# Fitting a nanobody to a GntR-type helix-turn-helix domain

Burying a protein surface pays off where its side chains are greasy, but carries a cost where polar groups lose water without finding a new partner. This site, on an HTH gntR-type domain-containing protein from Enterobacteriaceae, posed both problems at once: its helices mixed nonpolar with polar and charged side chains, and a loop beside them offered exposed backbone.

Target sequence: MGHKPLYRQIADRIREQITCGELKPGDALPTESALQTEFGVSRVTVRQALRQLVEQQILESIQGSGTYVKEERVNYDYFSVNQF

Starting nanobody (VHH): QVQLVESGGGSVQAGGSLRLSCAASGNTSSIYVLGWFRQAPGKEREGVAALHTVLGVPYYADSVKGRFTVSLDNAKNTVYLQMNSLKPEDTALYYCAAIVRPGDDNWDNPALYNYWGQGTQVTVSA

A model of the two together, with the target as the first chain:
């Protein structure tokens, strides 16, 4: 049928960079402009990809600072259960 | 500057196959989309297929889906259009074209393309 949207392709490639260790927890992503050049896409498409990854708890956006690979650990409010 | 040179055109009977080549030279690292357009006598130029060079995403006109395949050889800076199950309606002058700035707008809009080849004729006889 059709190909998956470009923003999902970009999100998948960034996820792959995290999985393979090129991007580590706490690392800053390149700027939106740098990502546009790297992937050859519009700013809207870059923003869609980043938004998807933030919504999926893979990245976090820190206003005024940039977009970062989210730390891996999960905190539970009720009993502070450790991840294992 | 980018230069595009098409080759591989010719005459073939309906049902046959041809492979078009488009060799890119010059500042090829600036190319983000390589597309194929065609123009038959008395018709407007139309998009046939395109390839996003960074993401490897192909695009096809509905009229050629399943019959045509676009591919890229990065080592040779050459895009190919494999045309199978050719029909008389595919008869046209085929152009290679390139978009040299980041973007993912409509692949089939010729106004977005910065560089064009001179074209190669494809003729499909009944």
């Amino acid at each position: 049928m059709g190909h998956k949207p470009l923003y999902r392709q970009i999100a998948d490639r960034i996820r792959e960079q995290i999985t393979c260790g090129e991007l580590k927890p706490g690392d800053a992503l390149p700027t939106e402009s740098a990502l546009q050049t790297e992937f050859g896409v519009s700013r809207v498409t870059v923003r869609q990809a980043l938004r998807q990854l933030v919504e999926q708890q893979i990245l976090e956006s820190i206003q005024g600072s940039g977009t970062y690979v989210k730390e891996e650990r999960v905190n539970y409010d009720y009993f502070s259960v450790n991840q294992f | 500057q980018v230069q595009l040179v098409e080759s591989g055109g010719g005459s073939v009977q309906a049902g046959g196959s041809l492979r078009l080549s488009c060799a890119a030279s010059g500042n090829t690292s600036s190319i983000y989309v390589l597309g194929w357009f065609r123009q038959a006598p008395g018709k407007e130029r139309e998009g046939v297929a395109a390839l996003h060079t960074v993401l490897g995403v192909p695009y096809y006109a509905d009229s050629v889906k399943g019959r045509f395949t676009v591919s890229l050889d990065n080592a040779k800076n050459t895009v190919y259009l494999q045309m199978n199950s050719l029909k008389p309606e595919d008869t046209a002058l085929y152009y290679c074209a390139a978009i040299v700035r980041p973007g993912d707008d409509n692949w089939d809009n010729p106004a977005l393309y910065n560089y064009w080849g001179q074209g190669t004729q494809v003729t499909v006889s009944a």

All structures and effects on binding described here came from computation, not experiment. Numbering runs sequentially along each chain, with no antibody scheme, and every mutation was in the binder.

At the start, the binder's CDR2 lay against the target's helices through V54, L55 and V57. Binder Y32, H52, P102, G103 and D104 gathered around the target loop from G40 to S42. Each round modified the best design so far and was compared with it.

## Round 1: L55->N

L55->N was expected to weaken binding, and was set aside. The CDR2 leucine had rested against target I10, R13 and F39, with its backbone hydrogen-bonded to R13. The variant could not be placed reliably on the target, so its contacts were unknown. A polar amide was probably a poor cover for the nonpolar I10 and F39.

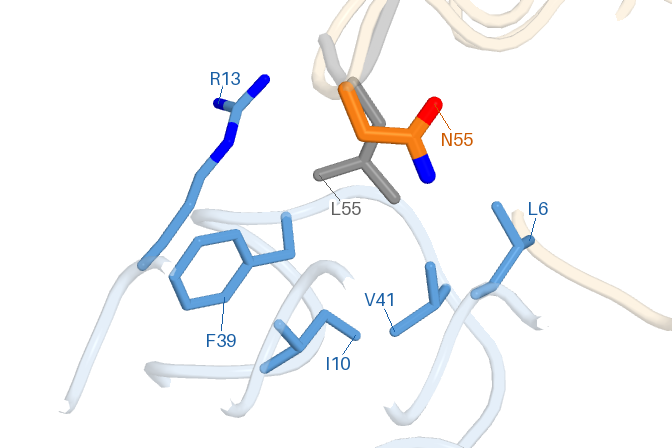
L55->N overlaid on the earlier pose near target I10, R13 and F39, with the old side chain gray, the new one orange and target residues blue. Here and below, any dashes link polar atoms that lie close in one sampled model; the text goes by what most predictions agree on, which may be fewer bonds.

## Round 2: G103->V

The G103->V variant brought no predicted gain or loss, so glycine stayed. Both residues made the same backbone-to-backbone hydrogen bond from CDR3 to target G40. Such a bond needs no particular side chain, and there was evidently room for valine.

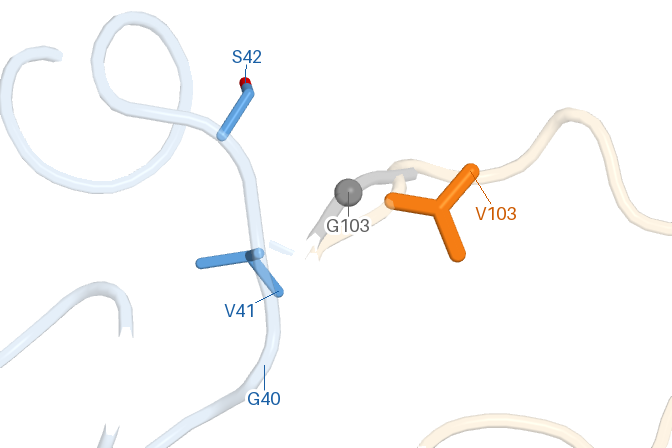
G103->V beside target G40, V41 and S42.

## Round 3: Y32->Q

Given Y32->Q, predicted binding dropped, and tyrosine was retained. This CDR1 residue had lain against target G40, whereas the glutamine variant had no trustworthy pose. Glycine leaves its backbone open to a flat ring, and a flexible amide may have covered it less well.

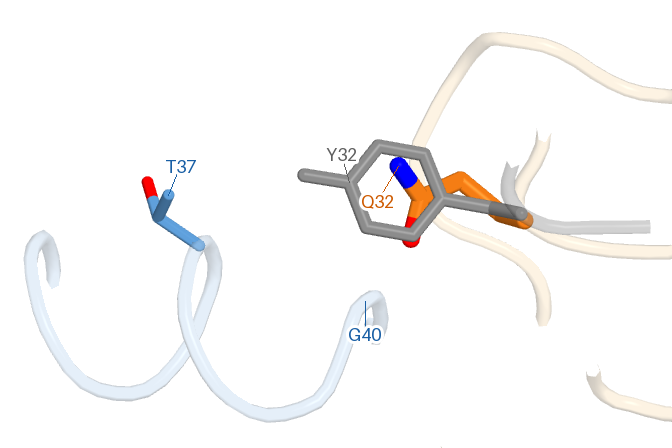
Y32->Q near target T37 and G40.

## Round 4: H52->R

For the H52->R variant, binding was expected to be stronger, making it the best design so far. In CDR2, histidine had touched target G40 and hydrogen-bonded to its backbone. Arginine preserved the bond and leaned against target L6 instead. Binder Y32 also gained contact with target F39, and binder D104 with target S42. The long hydrogen-bond donor may have helped its neighbors settle more closely.

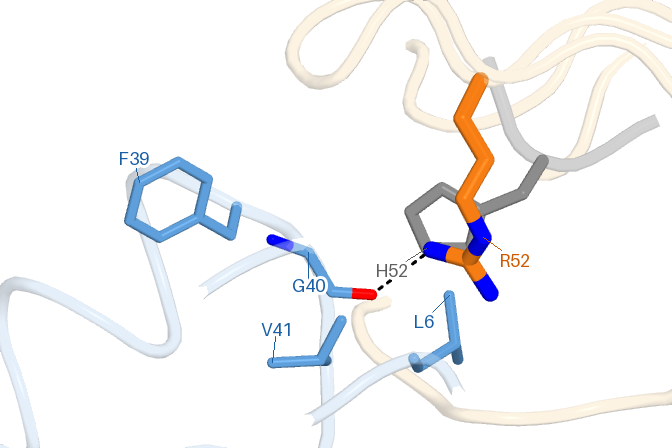
H52->R with target L6, F39, G40 and V41.

## Round 5: L55->P, Y59->F and D104->H

Together, L55->P, Y59->F and D104->H were expected to weaken binding greatly, and were discarded. Binder L55 had covered target I10 and F39, while Y59 only grazed target L6. Binder D104, in CDR3, had touched target L6 and hydrogen-bonded to S42 and T45. No dependable pose emerged. Proline's rigidity or the loss of the carboxylate could have mattered, but their effects could not be separated.

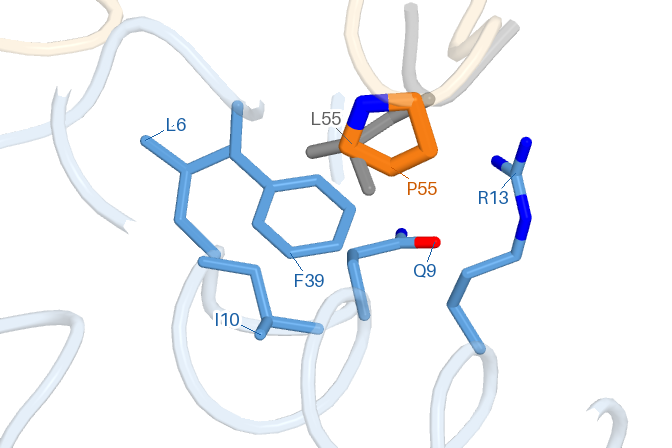
L55->P overlaid on the earlier pose near target I10, R13 and F39.

## Round 6: Y32->W, R52->N and Y59->L

The variant with Y32->W, R52->N and Y59->L was dropped, being predicted to bind far worse. Binder Y32 had been hydrogen-bonding to the backbone of target T37 while touching T37, F39 and G40. Binder R52 had spanned target L6 and G40, and Y59 was peripheral. With the new pose uncertain, a bulkier ring at 32 and a shorter reach at 52 were both plausible, unproven causes.

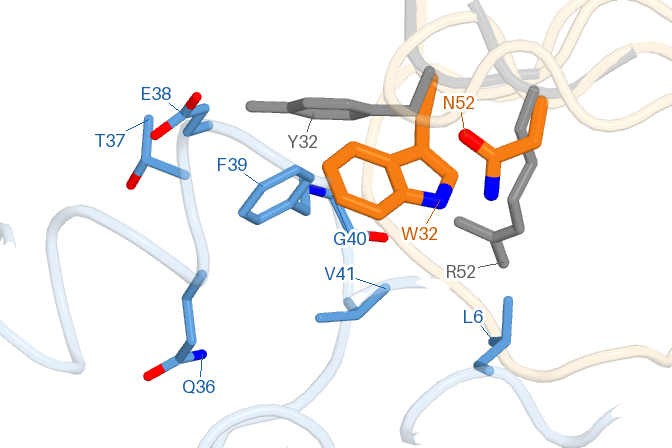
Y32->W and R52->N overlaid on the earlier pose near target L6, T37, F39 and G40.

## Round 7: V57->I, I99->A and G103->L

Given V57->I, I99->A and G103->L, predicted binding fell steeply, and none was kept. Binder V57 had touched target Q9, G103 had bonded to the G40 backbone, and I99 had no consistent target contact. The model could not settle on a pose. Added bulk at 57 or 103, or lost support within CDR3 at 99, might have been responsible.

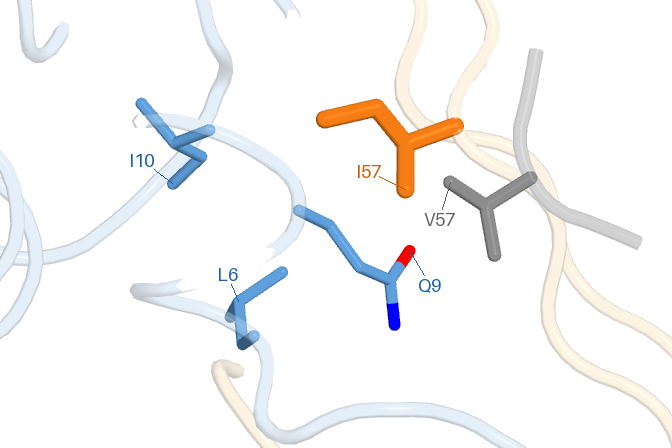
V57->I near target L6, Q9 and I10.

## Round 8: L55->D

For the L55->D variant, binding was expected to be much weaker than for the best design so far, so leucine stayed. Its contacts with target I10 and F39 gave way to an unreliable pose. Aspartate might seem a natural partner for nearby target R13, but burying a charge against nonpolar side chains is costly. As in round 1, this position appeared to need a hydrophobic residue.

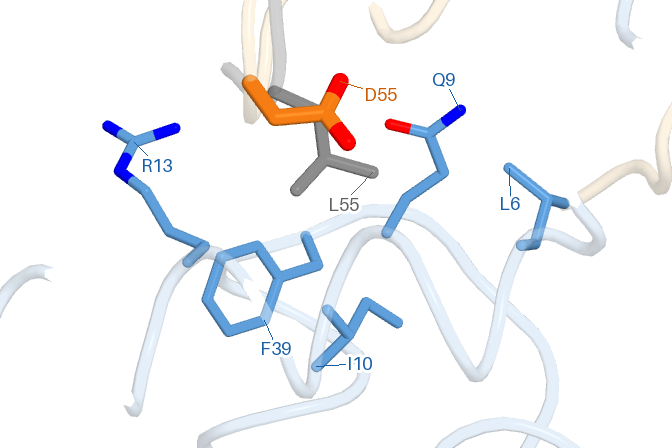
L55->D overlaid on the earlier pose near target I10, R13 and F39.

## Round 9: V57->T

V57->T was expected to improve binding greatly, and was carried forward. Valine had simply touched target Q9. Threonine held that contact, added a hydrogen bond to Q9 and reached target H3. Binder P58 also met H3 and bonded to it through its backbone, while binder V54 lost a backbone bond to target R13.

Threonine has nearly valine's shape, with a hydroxyl replacing one methyl. It probably succeeded by giving the glutamine amide a partner without demanding more space.

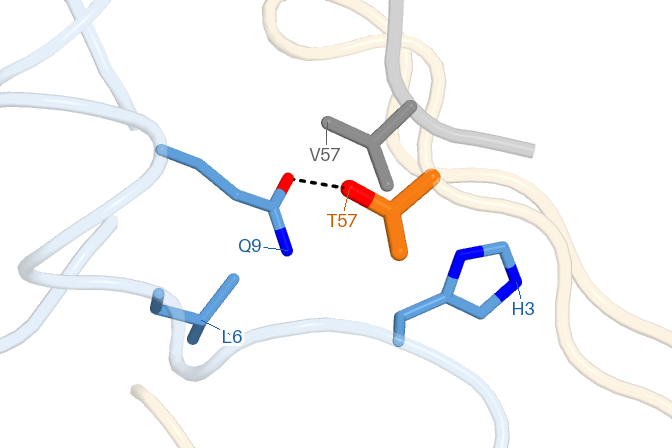
V57->T with target H3, L6 and Q9.

## Round 10: D104->I

The D104->I variant was rejected, with far weaker predicted binding. Aspartate had touched target L6 and S42 and hydrogen-bonded to the S42 backbone and the side chains of S42 and T45. Isoleucine made only a backbone bond to target G40.

The interface shifted around it. Binder D105 picked up target L6 and the S42 backbone, and V54 regained its R13 bond, but binder V54, P58 and P102 lost interactions with target E38, H3 and G40, respectively. A carboxylate suits a cluster of hydroxyl and backbone donors, and these substitute contacts apparently could not compensate.

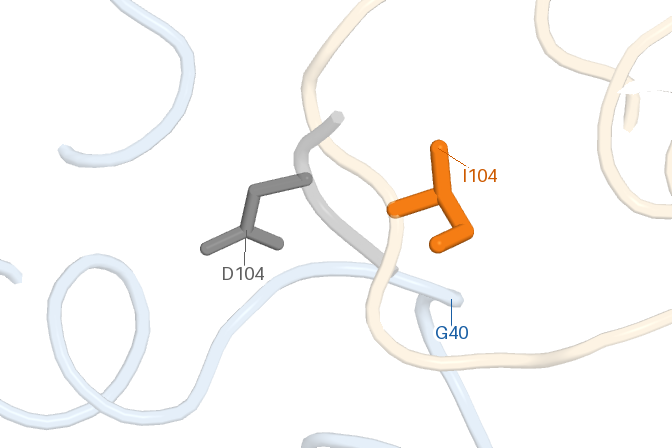
D104->I beside target G40, with the old binder overlaid on the new pose.

## Round 11: R101->N, G103->V and N106->D

Given R101->N, G103->V and N106->D, predicted binding rose, and all three entered the best design so far. Positions 101 and 106 had no lasting target contact before or after, and 103 kept its backbone bond to target G40. Binder D105 gained contact with target L6, while V54 lost target E38 and P58 lost its hold on target H3.

The contacts did not readily explain the gain. G103->V had been neutral in an earlier design, so a change in CDR3 shape or charge was possible, but no single mutation could be credited.

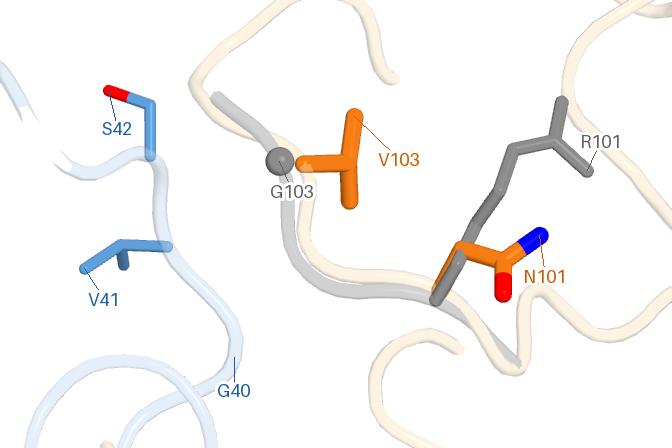
G103->V and R101->N, shown with target G40, V41 and S42.

## Round 12: L55->I, T57->S and D104->V

For the variant with L55->I, T57->S and D104->V, binding was expected to be far weaker, and it was set aside. Binder L55 had covered target Q9, I10 and F39, T57 had engaged H3 and Q9, and D104 had bonded to S42 and T45. No credible pose remained. Round 10 made the nonpolar residue at 104 a likely cause, although the two subtler mutations were never tested alone.

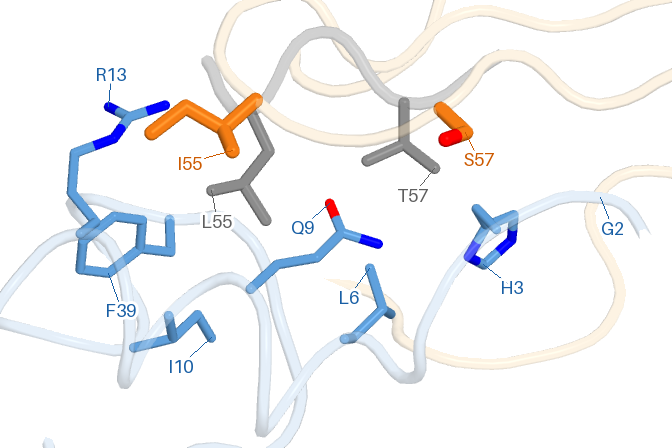
L55->I and T57->S overlaid on the earlier pose near target H3, Q9, I10 and F39.

## Round 13: G56->D

G56->D was expected to leave binding about the same, and was not adopted. The CDR2 glycine had no regular target contact, whereas aspartate formed a salt bridge with target R13. Binder V54 and L55 also engaged R13, through a backbone bond and a close contact, respectively. Salt bridges near solvent often barely repay the cost of shedding water, which may explain the lack of gain.

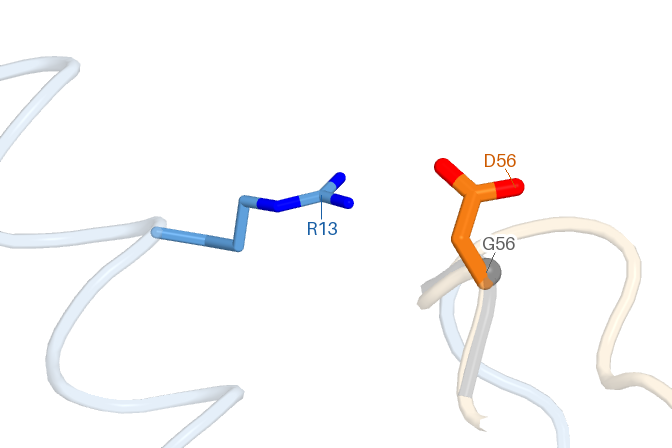
G56->D beside target R13.

## Round 14: L55->F

The L55->F variant was predicted to bind about equally well, so leucine remained. Phenylalanine kept the contacts with target Q9, I10 and F39 and added R13. However, binder Y32 lost target F39, and T57 no longer fitted closely against Q9. The patch seemed to accept a larger hydrophobic group, at some expense to its neighbors.

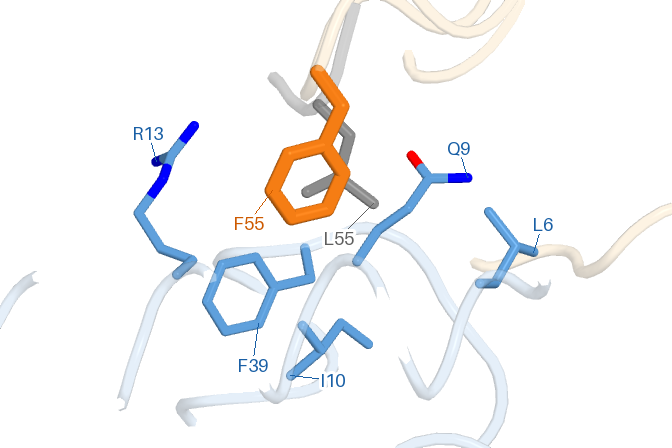
L55->F with target Q9, I10, R13 and F39.

## Round 15: V54->P, P58->K and P102->N

Given V54->P, P58->K and P102->N, predicted binding dropped sharply, and the set was discarded. Binder V54 had rested on target F39 and P102 on G40 and V41, while P58 only brushed H3. The variant's placement was too uncertain to interpret. Each mutation added or removed a proline, so either CDR loop might have changed shape.

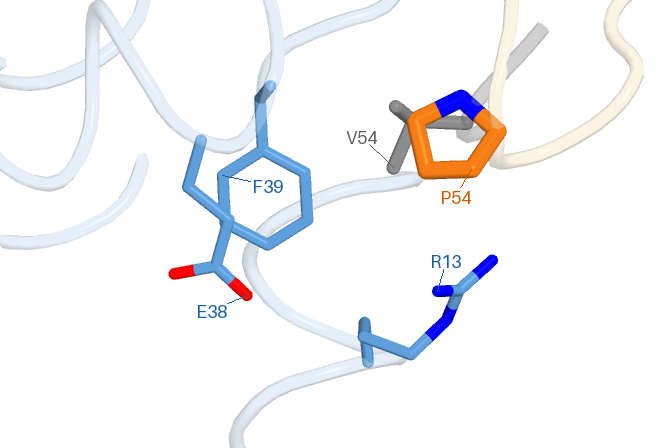
V54->P overlaid on the earlier pose near target R13, E38 and F39.

## Round 16: P58->K

For the P58->K variant, binding was expected to be on par with the best design so far, and proline stayed. Both residues made only glancing contact with target H3, although binder V54 recovered its backbone bond to R13. This tolerance suggested that the loss in round 15 involved V54->P, P102->N or the combination.

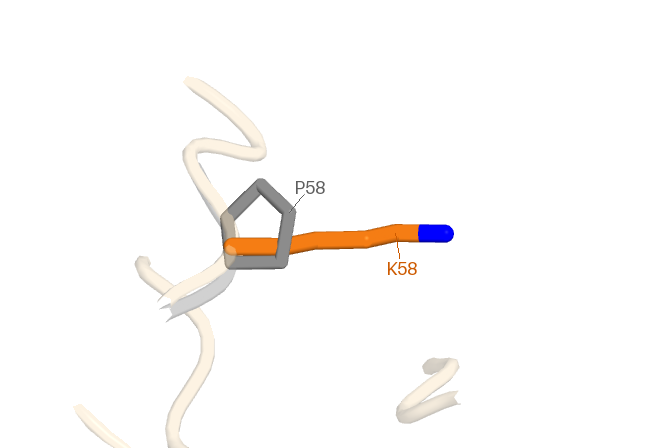
P58->K, with no target residue close enough to be drawn.

## Round 17: Y59->P

Y59->P was expected to weaken binding severely, and was not kept. By this stage the CDR2 tyrosine lay against target H3, whereas the proline variant could not be docked convincingly. Proline removed both the ring and a backbone hydrogen-bond donor, so it may have disturbed the nanobody's own structure as well as that contact.

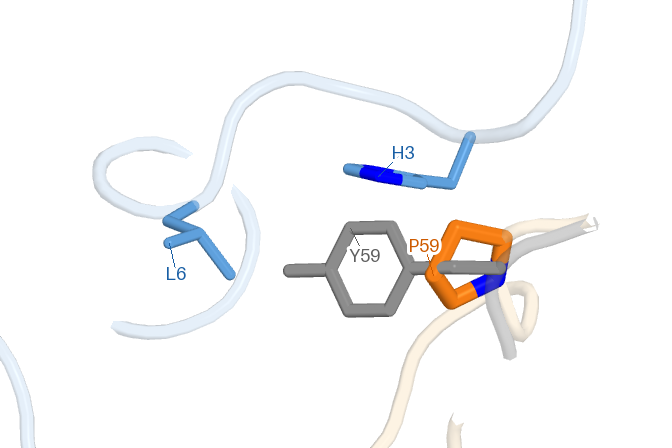
Y59->P overlaid on the earlier pose near target H3 and L6.

## Round 18: V33->R

The V33->R variant was dropped, with much weaker predicted binding. This CDR1 valine had no persistent target contact, and the variant yielded no reliable pose, so contacts offered no explanation. A long, charged side chain next to binder Y32 may have disrupted the arrangement of the binding loops.

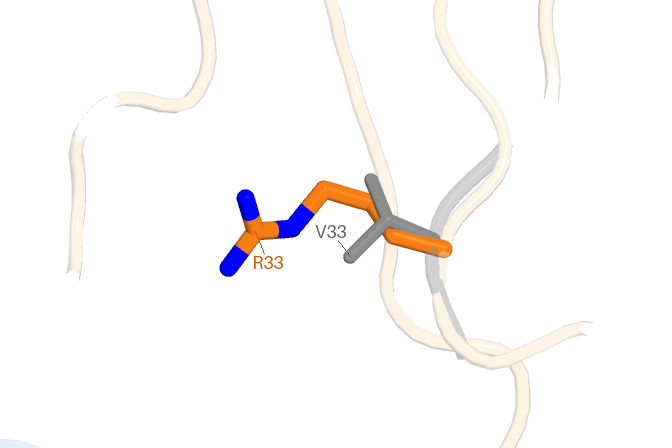
V33->R overlaid on the earlier pose, with no target residue close enough to be drawn.

## Round 19: V33->M, R52->H and L55->F

Given V33->M, R52->H and L55->F, predicted binding fell a long way, and none was retained. M33, like valine, made no steady contact with the target. H52 kept arginine's contact with target L6 and its bond to G40, while F55 added target L6 and R13 to leucine's contacts. Binder Y32 lost close contact with target T37 and F39, as did T57 with Q9.

L55->F alone had been neutral, which pointed toward the return to histidine, the larger residue at 33 or their combined effect. Similar contacts had not guaranteed similar predicted binding.

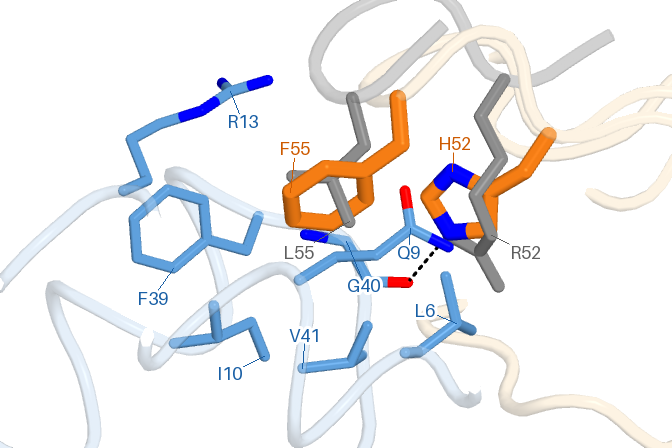
L55->F and R52->H with target L6, I10, R13, F39 and G40.

## The final design and what this target wants

The overall best design came from round 11 and carried H52->R, V57->T, R101->N, G103->V and N106->D. It had a confidently modelled interface and was predicted to bind far better than the starting nanobody.

Final sequence: QVQLVESGGGSVQAGGSLRLSCAASGNTSSIYVLGWFRQAPGKEREGVAALRTVLGTPYYADSVKGRFTVSLDNAKNTVYLQMNSLKPEDTALYYCAAIVNPVDDDWDNPALYNYWGQGTQVTVSA

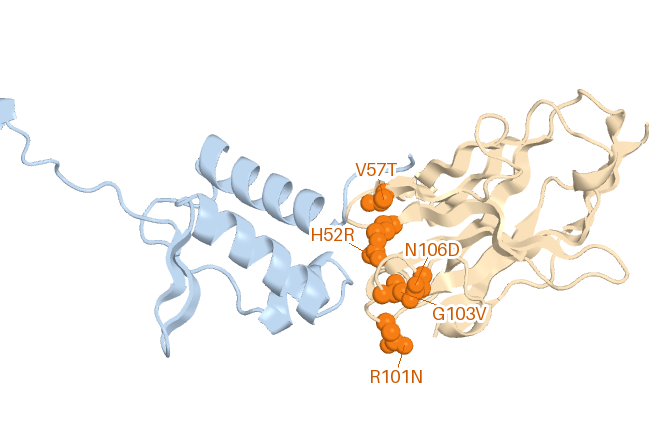
The whole final complex, with the target pale blue, the binder pale orange and side chains that differ from the start as orange spheres.

Along the target's helices, the predictions favored a hydrophobic residue at binder position 55, leucine or phenylalanine, over target I10 and F39, with binder V54 alongside. At 57 they favored threonine, compact and able to hydrogen-bond to target Q9. Binder Y59 completed that edge against target H3.

Around the target loop, they favored tyrosine at binder 32 against target T37, F39 and G40, arginine at 52 between L6 and the G40 backbone, and aspartate at 104 for S42 and T45. Binder P102 covered G40 and V41, while either glycine or valine at 103 supplied the backbone bond to G40.

The predictions argued against small polar or acidic residues at 55, a nonpolar residue at 104, glutamine at 32, arginine at 33 and proline at 59. A salt bridge to target R13 brought no computed advantage. Overall, they favored keeping the nonpolar patch covered and giving the polar groups beside it well-fitted hydrogen-bond partners.